A protein surface crowded with charged side chains is an awkward thing to bind. Water already serves those groups well, so a binder has to make up for the water it displaces, and a charge that suits one neighbor may repel the next. The site considered here poses that problem, with acids, bases and uncharged residues mingled across helices, loops and a stretch of strand. It belongs to a DUF7344 domain-containing protein from Halorubrum, and the sequence may represent just one domain.

The target: MTAIQPTLWSRDNSVRLTVEDAVSVITNSRRRHIITLIEDRDEKMNVGELAEAIAAIEANKEIPEVSSEERKNVYIALTQLHLETLEESGAVTYHERSKHVDRGDTTSGLAQLIRHFESVCETETGNE

The starting binder, a nanobody of 112 residues: EVQLVESGGGLVQAGGSLRLSCVASGIDDGLGDMAWYRQPPGNERDWVATIDDKGAYYADSVKGRFTVSRDNAKNTLYLQMNSLEPEDTATYYCWDLFRVIWGQGTLVTVSS

Predicted structure:
């Protein structure tokens, strides 16, 4: 399929996304949290650390309060579903061998879009 | 309470070998996905190896020289290090990915 629409945020990366692809990536709240965490970090994250941070956000808990089951459920969802989806869109770089995650070509663009949505939309998980 | 305790570090000449152990205590559901990291003097922790249900994976700098394994009956993770080089000098840490805990580390010094 020949893309006739340039991506809206390709100005600072080498990978373009259609609007449809960008929306598909960020419609899931967990993927939005992943993108935001990766954008805000100076260094790559181990998937376990990422899963812990996501579980804490979703449960509205501090990290030490996150249960082993909560971490494990997020960890499995990241490794089997979300990280592959995010990597296909360039939203993260997933180093499957080491189980760590770094920013990708579209991380910054997607994070900016998420920030705009959060500025005009009601936050689903962060207010508890 | 869950604890990881590494052992087996020490001083070894280049070309030599060491076997590190990481014993997990206080766990009731077995080892999960596990990793080894190392922190060279004055540097950040670097990933060395991961073991999960599908297999073992290694950083390029250690591939072919290091072997990770685990013994779930003993709740112990191992790192066999062969053909050691001075650049392998570091404190080696065991990491439990599911429980998000680190061991205290074991120092490996490789002299030329």
């Amino acid at each position: 399929m020949t893309a006739i629409q340039p991506t809206l945020w390709s100005r600072d990366n080498s990978v373009r996304l259609t609007v449809e692809d960008a929306v598909s990536v960020i419609t899931n709240s967990r993927r939005r949290h992943i993108i935001t965490l990766i954008e805000d970090r100076d260094e790559k994250m181990n998937v376990g650390e990422l899963a812990e941070a996501i579980a804490a956000i979703e449960a509205n808990k501090e990290i030490p309060e996150v249960s082993s089951e909560e971490r494990k459920n997020v960890y499995i969802a990241l490794t089997q579903l979300h990280l592959e989806t995010l990597e296909e869109s360039g939203a993260v770089t997933y180093h499957e061998r080491s189980k760590h995650v770094d920013r990708g070509d579209t991380t910054s663009g997607l994070a900016q879009l998420i920030r705009h949505f959060e500025s005009v939309c009601e936050t689903e998980t962060g207010n508890e | 309470e869950v604890q990881l305790v590494e052992s087996g570090g020490g001083l070894v000449q280049a070309g030599g070998s060491l076997r590190l152990s990481c014993v997990a205590s206080g766990i009731d559901d077995g080892l999960g996905d596990m990793a080894w990291y190392r922190q060279p003097p004055g540097n950040e922790r670097d990933w060395v190896a991961t073991i999960d249900d599908k297999g073992a994976y290694y950083a390029d700098s250690v591939k072919g020289r290091f072997t990770v394994s685990r013994d779930n009956a003993k709740n112990t993770l191992y790192l066999q290090m062969n053909s050691l080089e001075p650049e392998d000098t570091a404190t080696y840490y065991c990491w439990d990915l599911f429980r998000v805990i680190w061991g205290q580390g074991t120092l490996v010094t490789v002299s030329s």

All structures and binding effects below are model predictions, and none is an experimental finding. In each round, a script makes one or more replacements in the template, meaning the best design so far, and the variant is compared with that template. Residues are numbered sequentially along each chain, with no antibody numbering scheme.

## Round 1: T50Y and V100N

The first mutant combines T50Y in CDR2 with V100N in CDR3, and its predicted target binding is diminished. One replacement adds a bulky ring, while the other trades a hydrophobic side chain for an amide. Neither the starting nanobody nor the variant has a reliable placement on the target, so there are no contacts to explain the loss. The starting sequence remains the template.

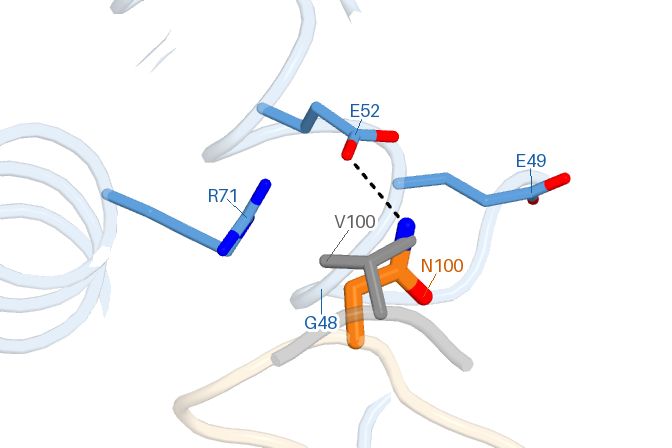
V100N near the target's Gly48, Glu49, Glu52 and Arg71, with the old side chain in gray, the new one in orange and target residues in blue. These views use one predicted model apiece and draw its polar contacts as dashes; the description keeps to bonds found in a majority of the models.

## Round 2: Y57H and L97R

When Y57H in CDR2 and L97R in CDR3 are applied, contact with the target should weaken. The pair shrinks an aromatic ring and puts a positive charge in place of a leucine. The binding geometry stays uncertain, and the two effects cannot be separated. Both are dropped.

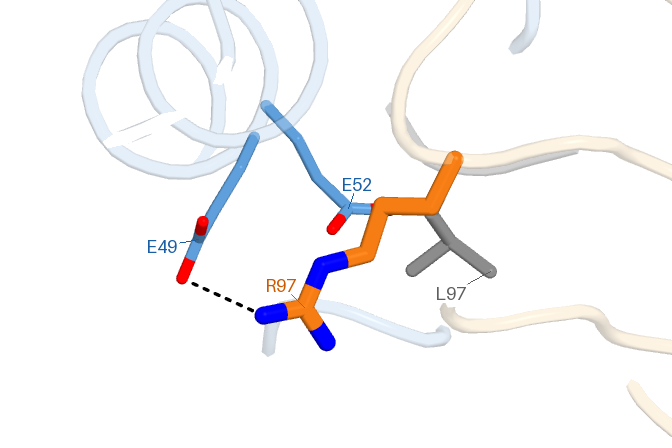
L97R near the target's Glu49 and Glu52, with the old binder laid onto the new pose.

## Round 3: L97K

Introduced alone, L97K gives a lower predicted affinity. This is another positive charge at the same CDR3 position, again without a settled complex. The position may prefer an uncharged side chain, and the template keeps its leucine.

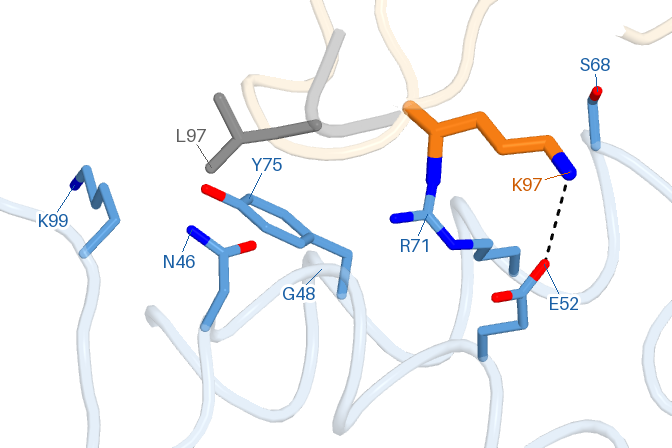
L97K among target residues including Asn46, Arg71, Tyr75 and Lys99.

## Round 4: G32K

With G32K in CDR1, predicted binding is roughly preserved. Swapping flexible glycine for a long, charged side chain is a substantial chemical change, yet the nanobody's position on the target is still unresolved. The replacement is not carried forward.

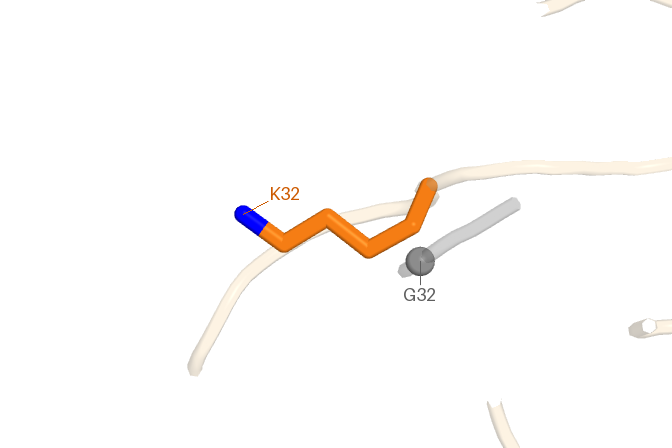
G32K, with no target residue close enough to be drawn.

## Round 5: D52Y

Once D52Y is made in CDR2, the interaction is expected to weaken. A small acid gives way to a large neutral ring. With no trustworthy structure, the lost charge and the added bulk are both possible causes. The binder retains Asp52.

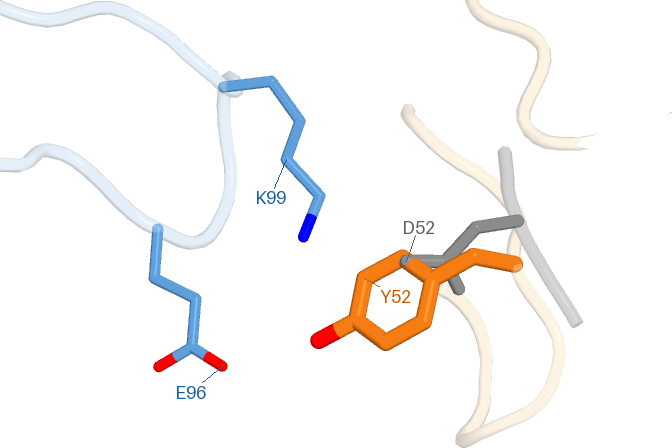
D52Y beside the target's Glu96 and Lys99.

## Round 6: D33R and T50S

Together, D33R in CDR1 and T50S in CDR2 compromise the computed affinity. The first reverses a charge, and the second removes a methyl group while keeping a hydroxyl. The model again cannot place the binder with confidence, so the cause is open and the template stands.

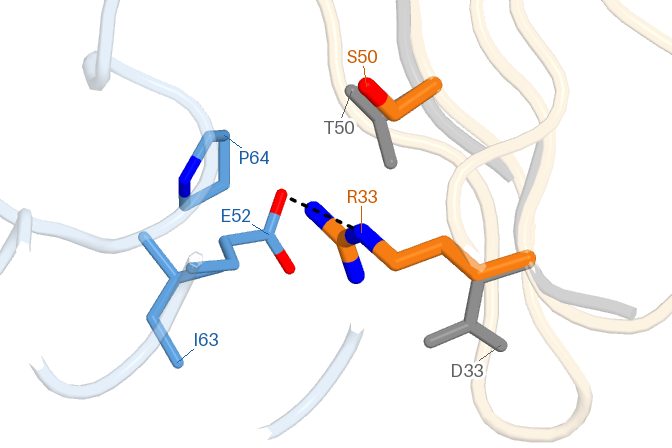
D33R and T50S with the target's Glu52, Ile63 and Pro64, the old binder laid onto the new pose.

## Round 7: T50I and V100G

The mutant carrying T50I and V100G shows reduced binding in the prediction. Isoleucine keeps threonine's branching but lacks its hydroxyl, and glycine removes the CDR3 side chain altogether. No dependable contacts point to either replacement, and neither is kept.

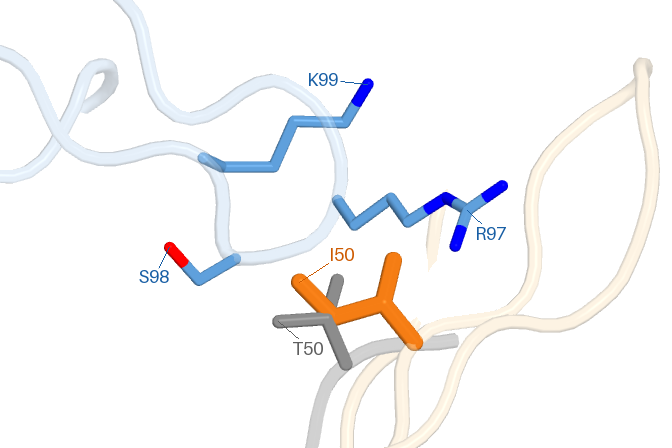
T50I next to the target's Arg97, Ser98 and Lys99.

## Round 8: D52K

When D52K is applied, the hold on the target should loosen. The geometry is still undetermined, but lysine and tyrosine have now both fared worse here than aspartate. That suggests the binder benefits from a small or acidic residue at position 52, and Asp52 stays.

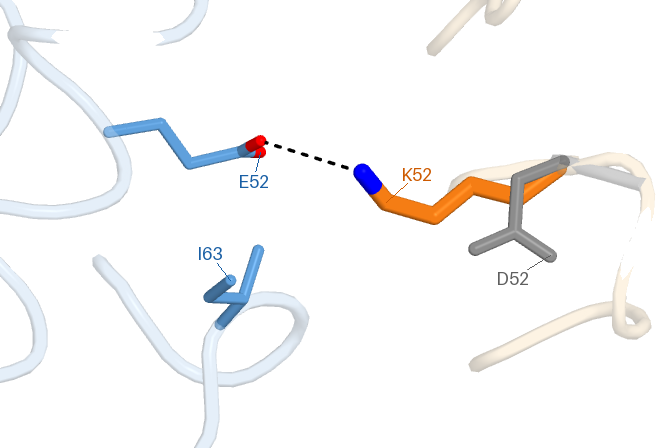
D52K near the target's Glu52 and Ile63, with the old binder laid onto the new pose.

## Round 9: D33F

Placed in CDR1, D33F lowers the modelled affinity. Phenylalanine offers a broad nonpolar face but gives up aspartate's charge and its ability to accept hydrogen bonds. There is no credible complex to show which matters, and the template is unchanged.

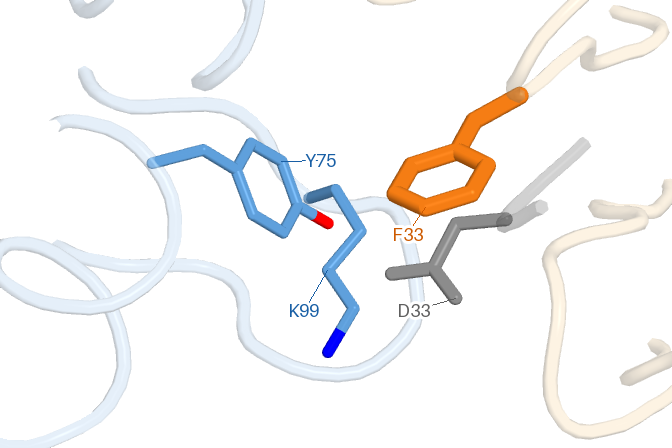
D33F alongside the target's Tyr75 and Lys99.

## Round 10: F98R

The CDR3 mutant F98R has enhanced predicted binding, and the nanobody now adopts a defined position. Its Arg98 lies against Lys72 and Tyr75 on a target helix. Arginine can rest its flat, charged end on an aromatic ring, which may help with the tyrosine, but it also sits close to the like charge of the target's Lys72. These contacts do not fully explain the gain. The variant becomes the template.

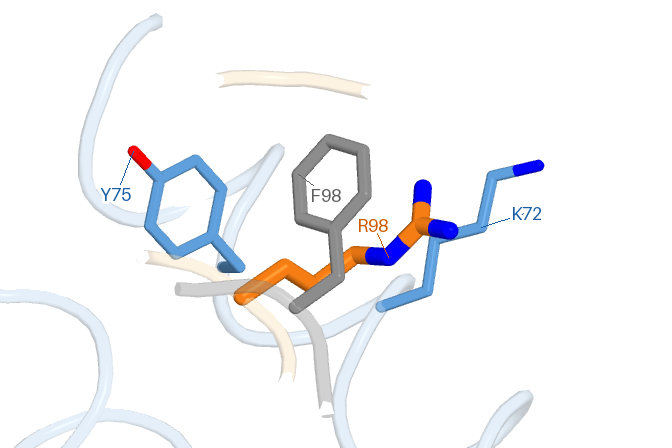
F98R beside the target's Lys72 and Tyr75.

## Round 11: L97D

With L97D applied, contact with the target is expected to weaken. In the template, the binder's Leu97 rests against the target's Tyr75 and Lys99. With aspartate, the model no longer settles on an arrangement. An acid might seem a natural partner for a lysine, but charges of both signs have now done poorly here, suggesting that this spot wants nonpolar surface. Leucine is retained.

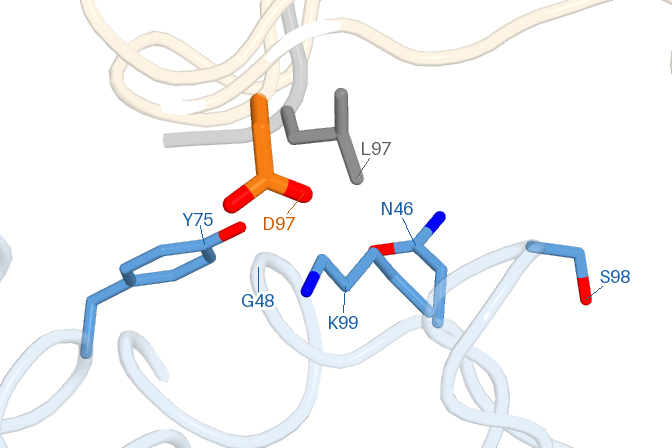
L97D near the target's Asn46, Tyr75 and Lys99, with the variant laid onto the earlier design's pose.

## Round 12: L97F

Introduced into the binder, L97F gives a greatly improved predicted affinity. Phenylalanine keeps leucine's contacts with the target's Tyr75 and Lys99 and also reaches Asn46 in a target loop. Elsewhere, the binder's Asp33 comes up against the target's Lys99, and its Trp95 meets the target's Glu49.

A broad, rigid ring suits both a tyrosine and the hydrocarbon stem of a lysine. It probably fills this space more completely and helps seat the surrounding residues. Phe97 joins the template.

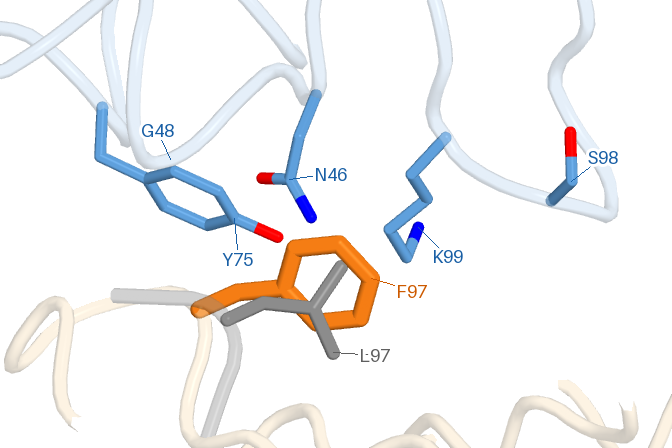
L97F among the target's Asn46, Gly48, Tyr75, Ser98 and Lys99.

## Round 13: R98F

The mutant R98F restores the original residue at this position, and predicted binding is enhanced. The binder's Arg98 lay on the target's Tyr75 with its charge near Lys72. Phenylalanine nestles against both without that repulsion, and the binder's Val100 gains contact with the target's Glu49.

Arginine was preferred next to Leu97, whereas phenylalanine is preferred next to Phe97. Perhaps once the neighboring ring anchors the loop, relieving the charge conflict matters more than whatever arginine supplied. The template now carries both phenylalanines.

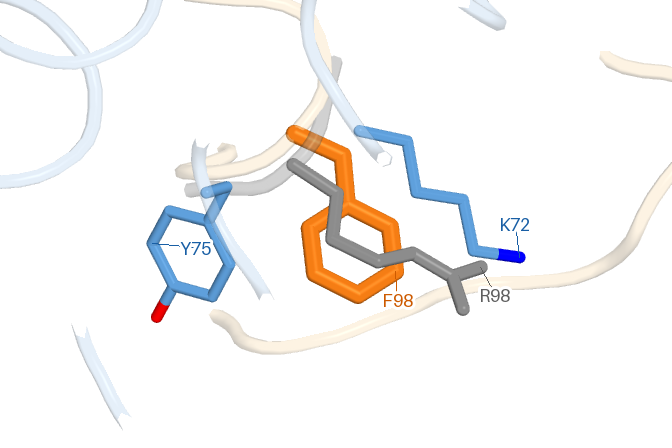
R98F with the target's Lys72 and Tyr75.

## Round 14: F97Y and F98R

When F97Y and F98R are applied together, the interaction should weaken. The binder's Tyr97 keeps the ring contacts with the target's Asn46, Tyr75 and Lys99 and adds a hydrogen bond to the backbone of target Ser98. A salt bridge also appears between binder Lys54 and target Glu96. However, the binder's Arg98 again brings positive charge close to the target's Lys72.

Round 13 already showed arginine to be the poorer choice beside Phe97, so it could account for the decline, leaving tyrosine's own effect unknown. Neither replacement is adopted.

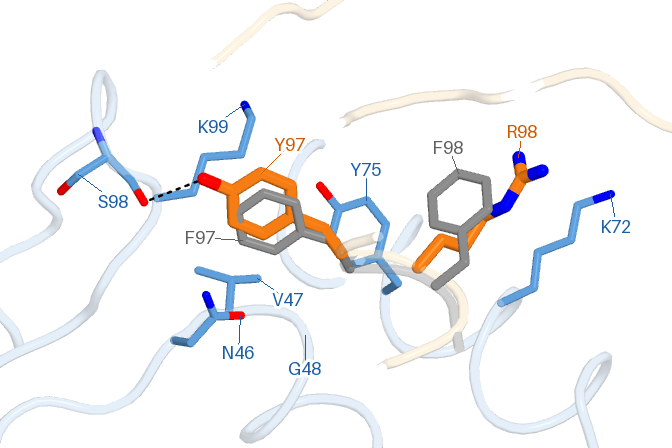
F97Y and F98R amid target residues including Asn46, Lys72, Tyr75, Ser98 and Lys99.

## Round 15: Y58D and R99E

Introduced as a pair, Y58D in CDR2 and R99E in CDR3 improve the computed affinity. The binder's Tyr58 only grazed Arg97 in a target loop, whereas Asp58 forms a salt bridge and a backbone hydrogen bond with it. Likewise, the binder's Arg99 merely brushed the target's helical Arg71, whereas Glu99 forms a salt bridge with that arginine and a hydrogen bond to target Ser68.

Both replacements put an acid opposite a base, a plausible source of the gain, although their shares cannot be separated. Both enter the template.

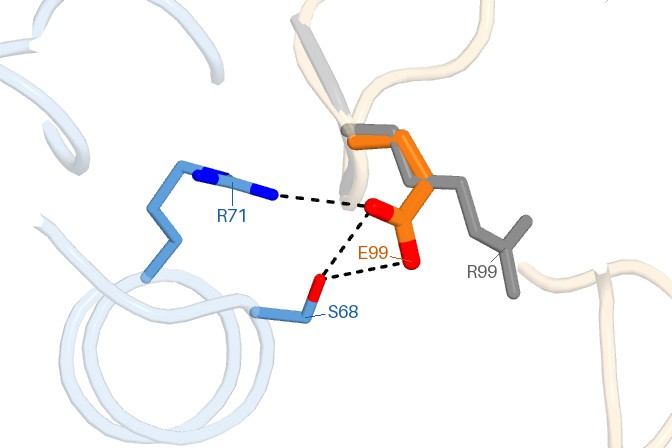
R99E facing the target's Ser68 and Arg71.

## Round 16: F97Q and V100L

The mutant with F97Q and V100L has diminished predicted binding. The binder's Gln97 still touches the target's Tyr75 and Lys99, and it hydrogen-bonds to Asn46 where the ring used to lean. The binder's Leu100 keeps valine's contacts with target Gly48, Glu52 and Arg71 but loses Glu49.

The changes spread further. The binder's framework Tyr37 loses its hydrogen bonds to target Asn46 and His100, and its Asp33 no longer rests on target Lys99. The new hydrogen bond seems a poor trade for the disturbed fit, though either replacement could be responsible. The template stays as it is.

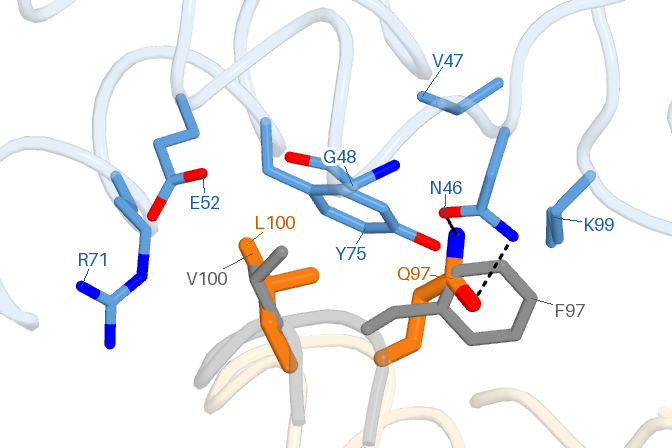
F97Q and V100L among target residues including Asn46, Gly48, Glu52, Arg71, Tyr75 and Lys99.

## Round 17: Y57L and D58T

When Y57L and D58T are made in CDR2, contact with the target should weaken. Leucine still lies against the target's Arg97, but has no aromatic face to offer it. Threonine preserves the backbone hydrogen bond to that arginine and gives up the salt bridge. Either loss might matter, and the binder keeps Tyr57 and Asp58.

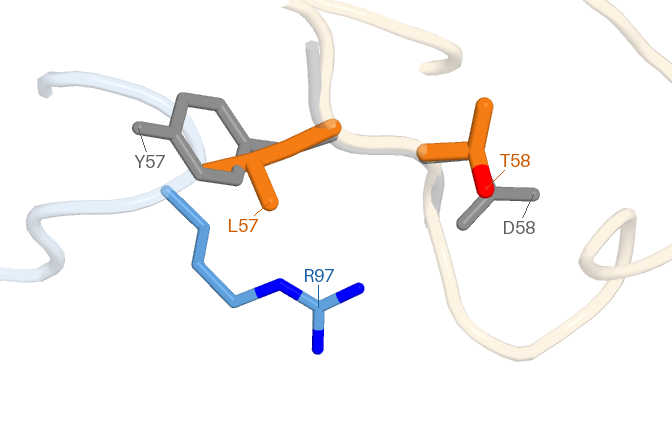
D58T and Y57L beside the target's Arg97.

## Round 18: D33K

Introduced into CDR1, D33K severely compromises the predicted affinity. The template's Asp33 hydrogen-bonds to the target's Tyr75 and sits against both that ring and Lys99. With lysine in its place, the model loses any firm placement of the binder.

A longer, positive side chain would probably break the hydrogen bond and repel the target's lysine. Given that phenylalanine also did worse here, as did the variant containing arginine, the position appears to need a compact hydrogen-bond acceptor. Asp33 stays.

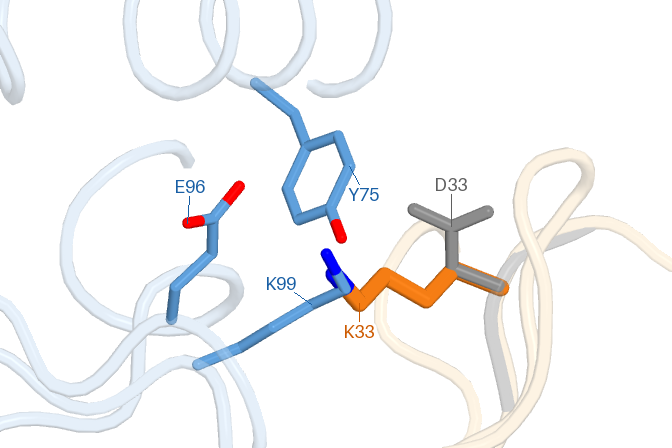
D33K near the target's Tyr75, Glu96 and Lys99, with the variant laid onto the earlier design's pose.

## Round 19: D58E

In the mutant D58E, predicted binding is about the same. The binder's Asp58 makes a salt bridge and a backbone hydrogen bond with the target's Arg97, while the longer glutamate makes no consistent target contact. The contacts do not explain the tie. Those particular bonds may be dispensable, or a nearby negative charge may be enough. The template keeps aspartate.

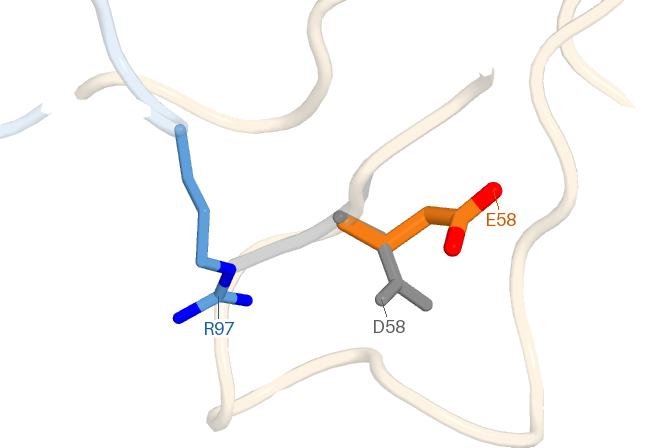
D58E near the target's Arg97.

## What this target asks of a binder

The best design overall is the template from round 15, which differs from the start by Y58D, L97F and R99E. It is predicted to bind far better than the starting nanobody, and its interface is modelled with confidence.

Its sequence: EVQLVESGGGLVQAGGSLRLSCVASGIDDGLGDMAWYRQPPGNERDWVATIDDKGAYDADSVKGRFTVSRDNAKNTLYLQMNSLEPEDTATYYCWDFFEVIWGQGTLVTVSS

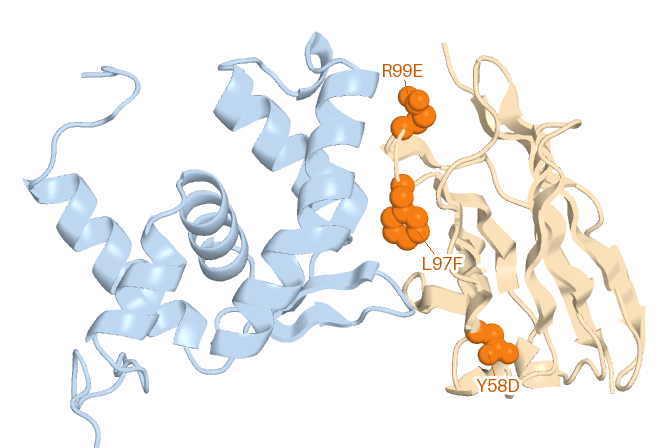
The whole final complex, with the target in pale blue, the binder in pale orange and the side chains that differ from the start as orange spheres.

The predictions favor an aromatic center in CDR3. The clearest gain comes from the binder's Phe97, which spans the target's Asn46, Tyr75 and Lys99. With that ring in place, Phe98 is preferred against target Lys72 and Tyr75. The binder's Trp95 and Val100 extend the contact toward target Glu49, and every variant that replaces Val100 does worse, though always in company with another replacement.

Around that center, the predictions favor acids facing the target's bases. The binder's Asp33 sits by target Tyr75 and Lys99, Asp52 pairs with target Lys99, and Glu99 with target Arg71. The target's Arg97 is met by binder Asp58 and framework Asp60, with Trp47 and Tyr57 lying against it, and position 58 accepts either acid. Further polar links join binder Tyr37 to target Asn46 and His100, binder Thr50 to the backbone of target Arg97, and binder Lys54 to target Glu96.

The predictions argue against a charge of either sign at binder position 97, against bulky or positive residues at 33 and 52, and against arginine at 98 once Phe97 is present. They favor keeping the central rings closely fitted, even over variants that offer a new hydrogen bond.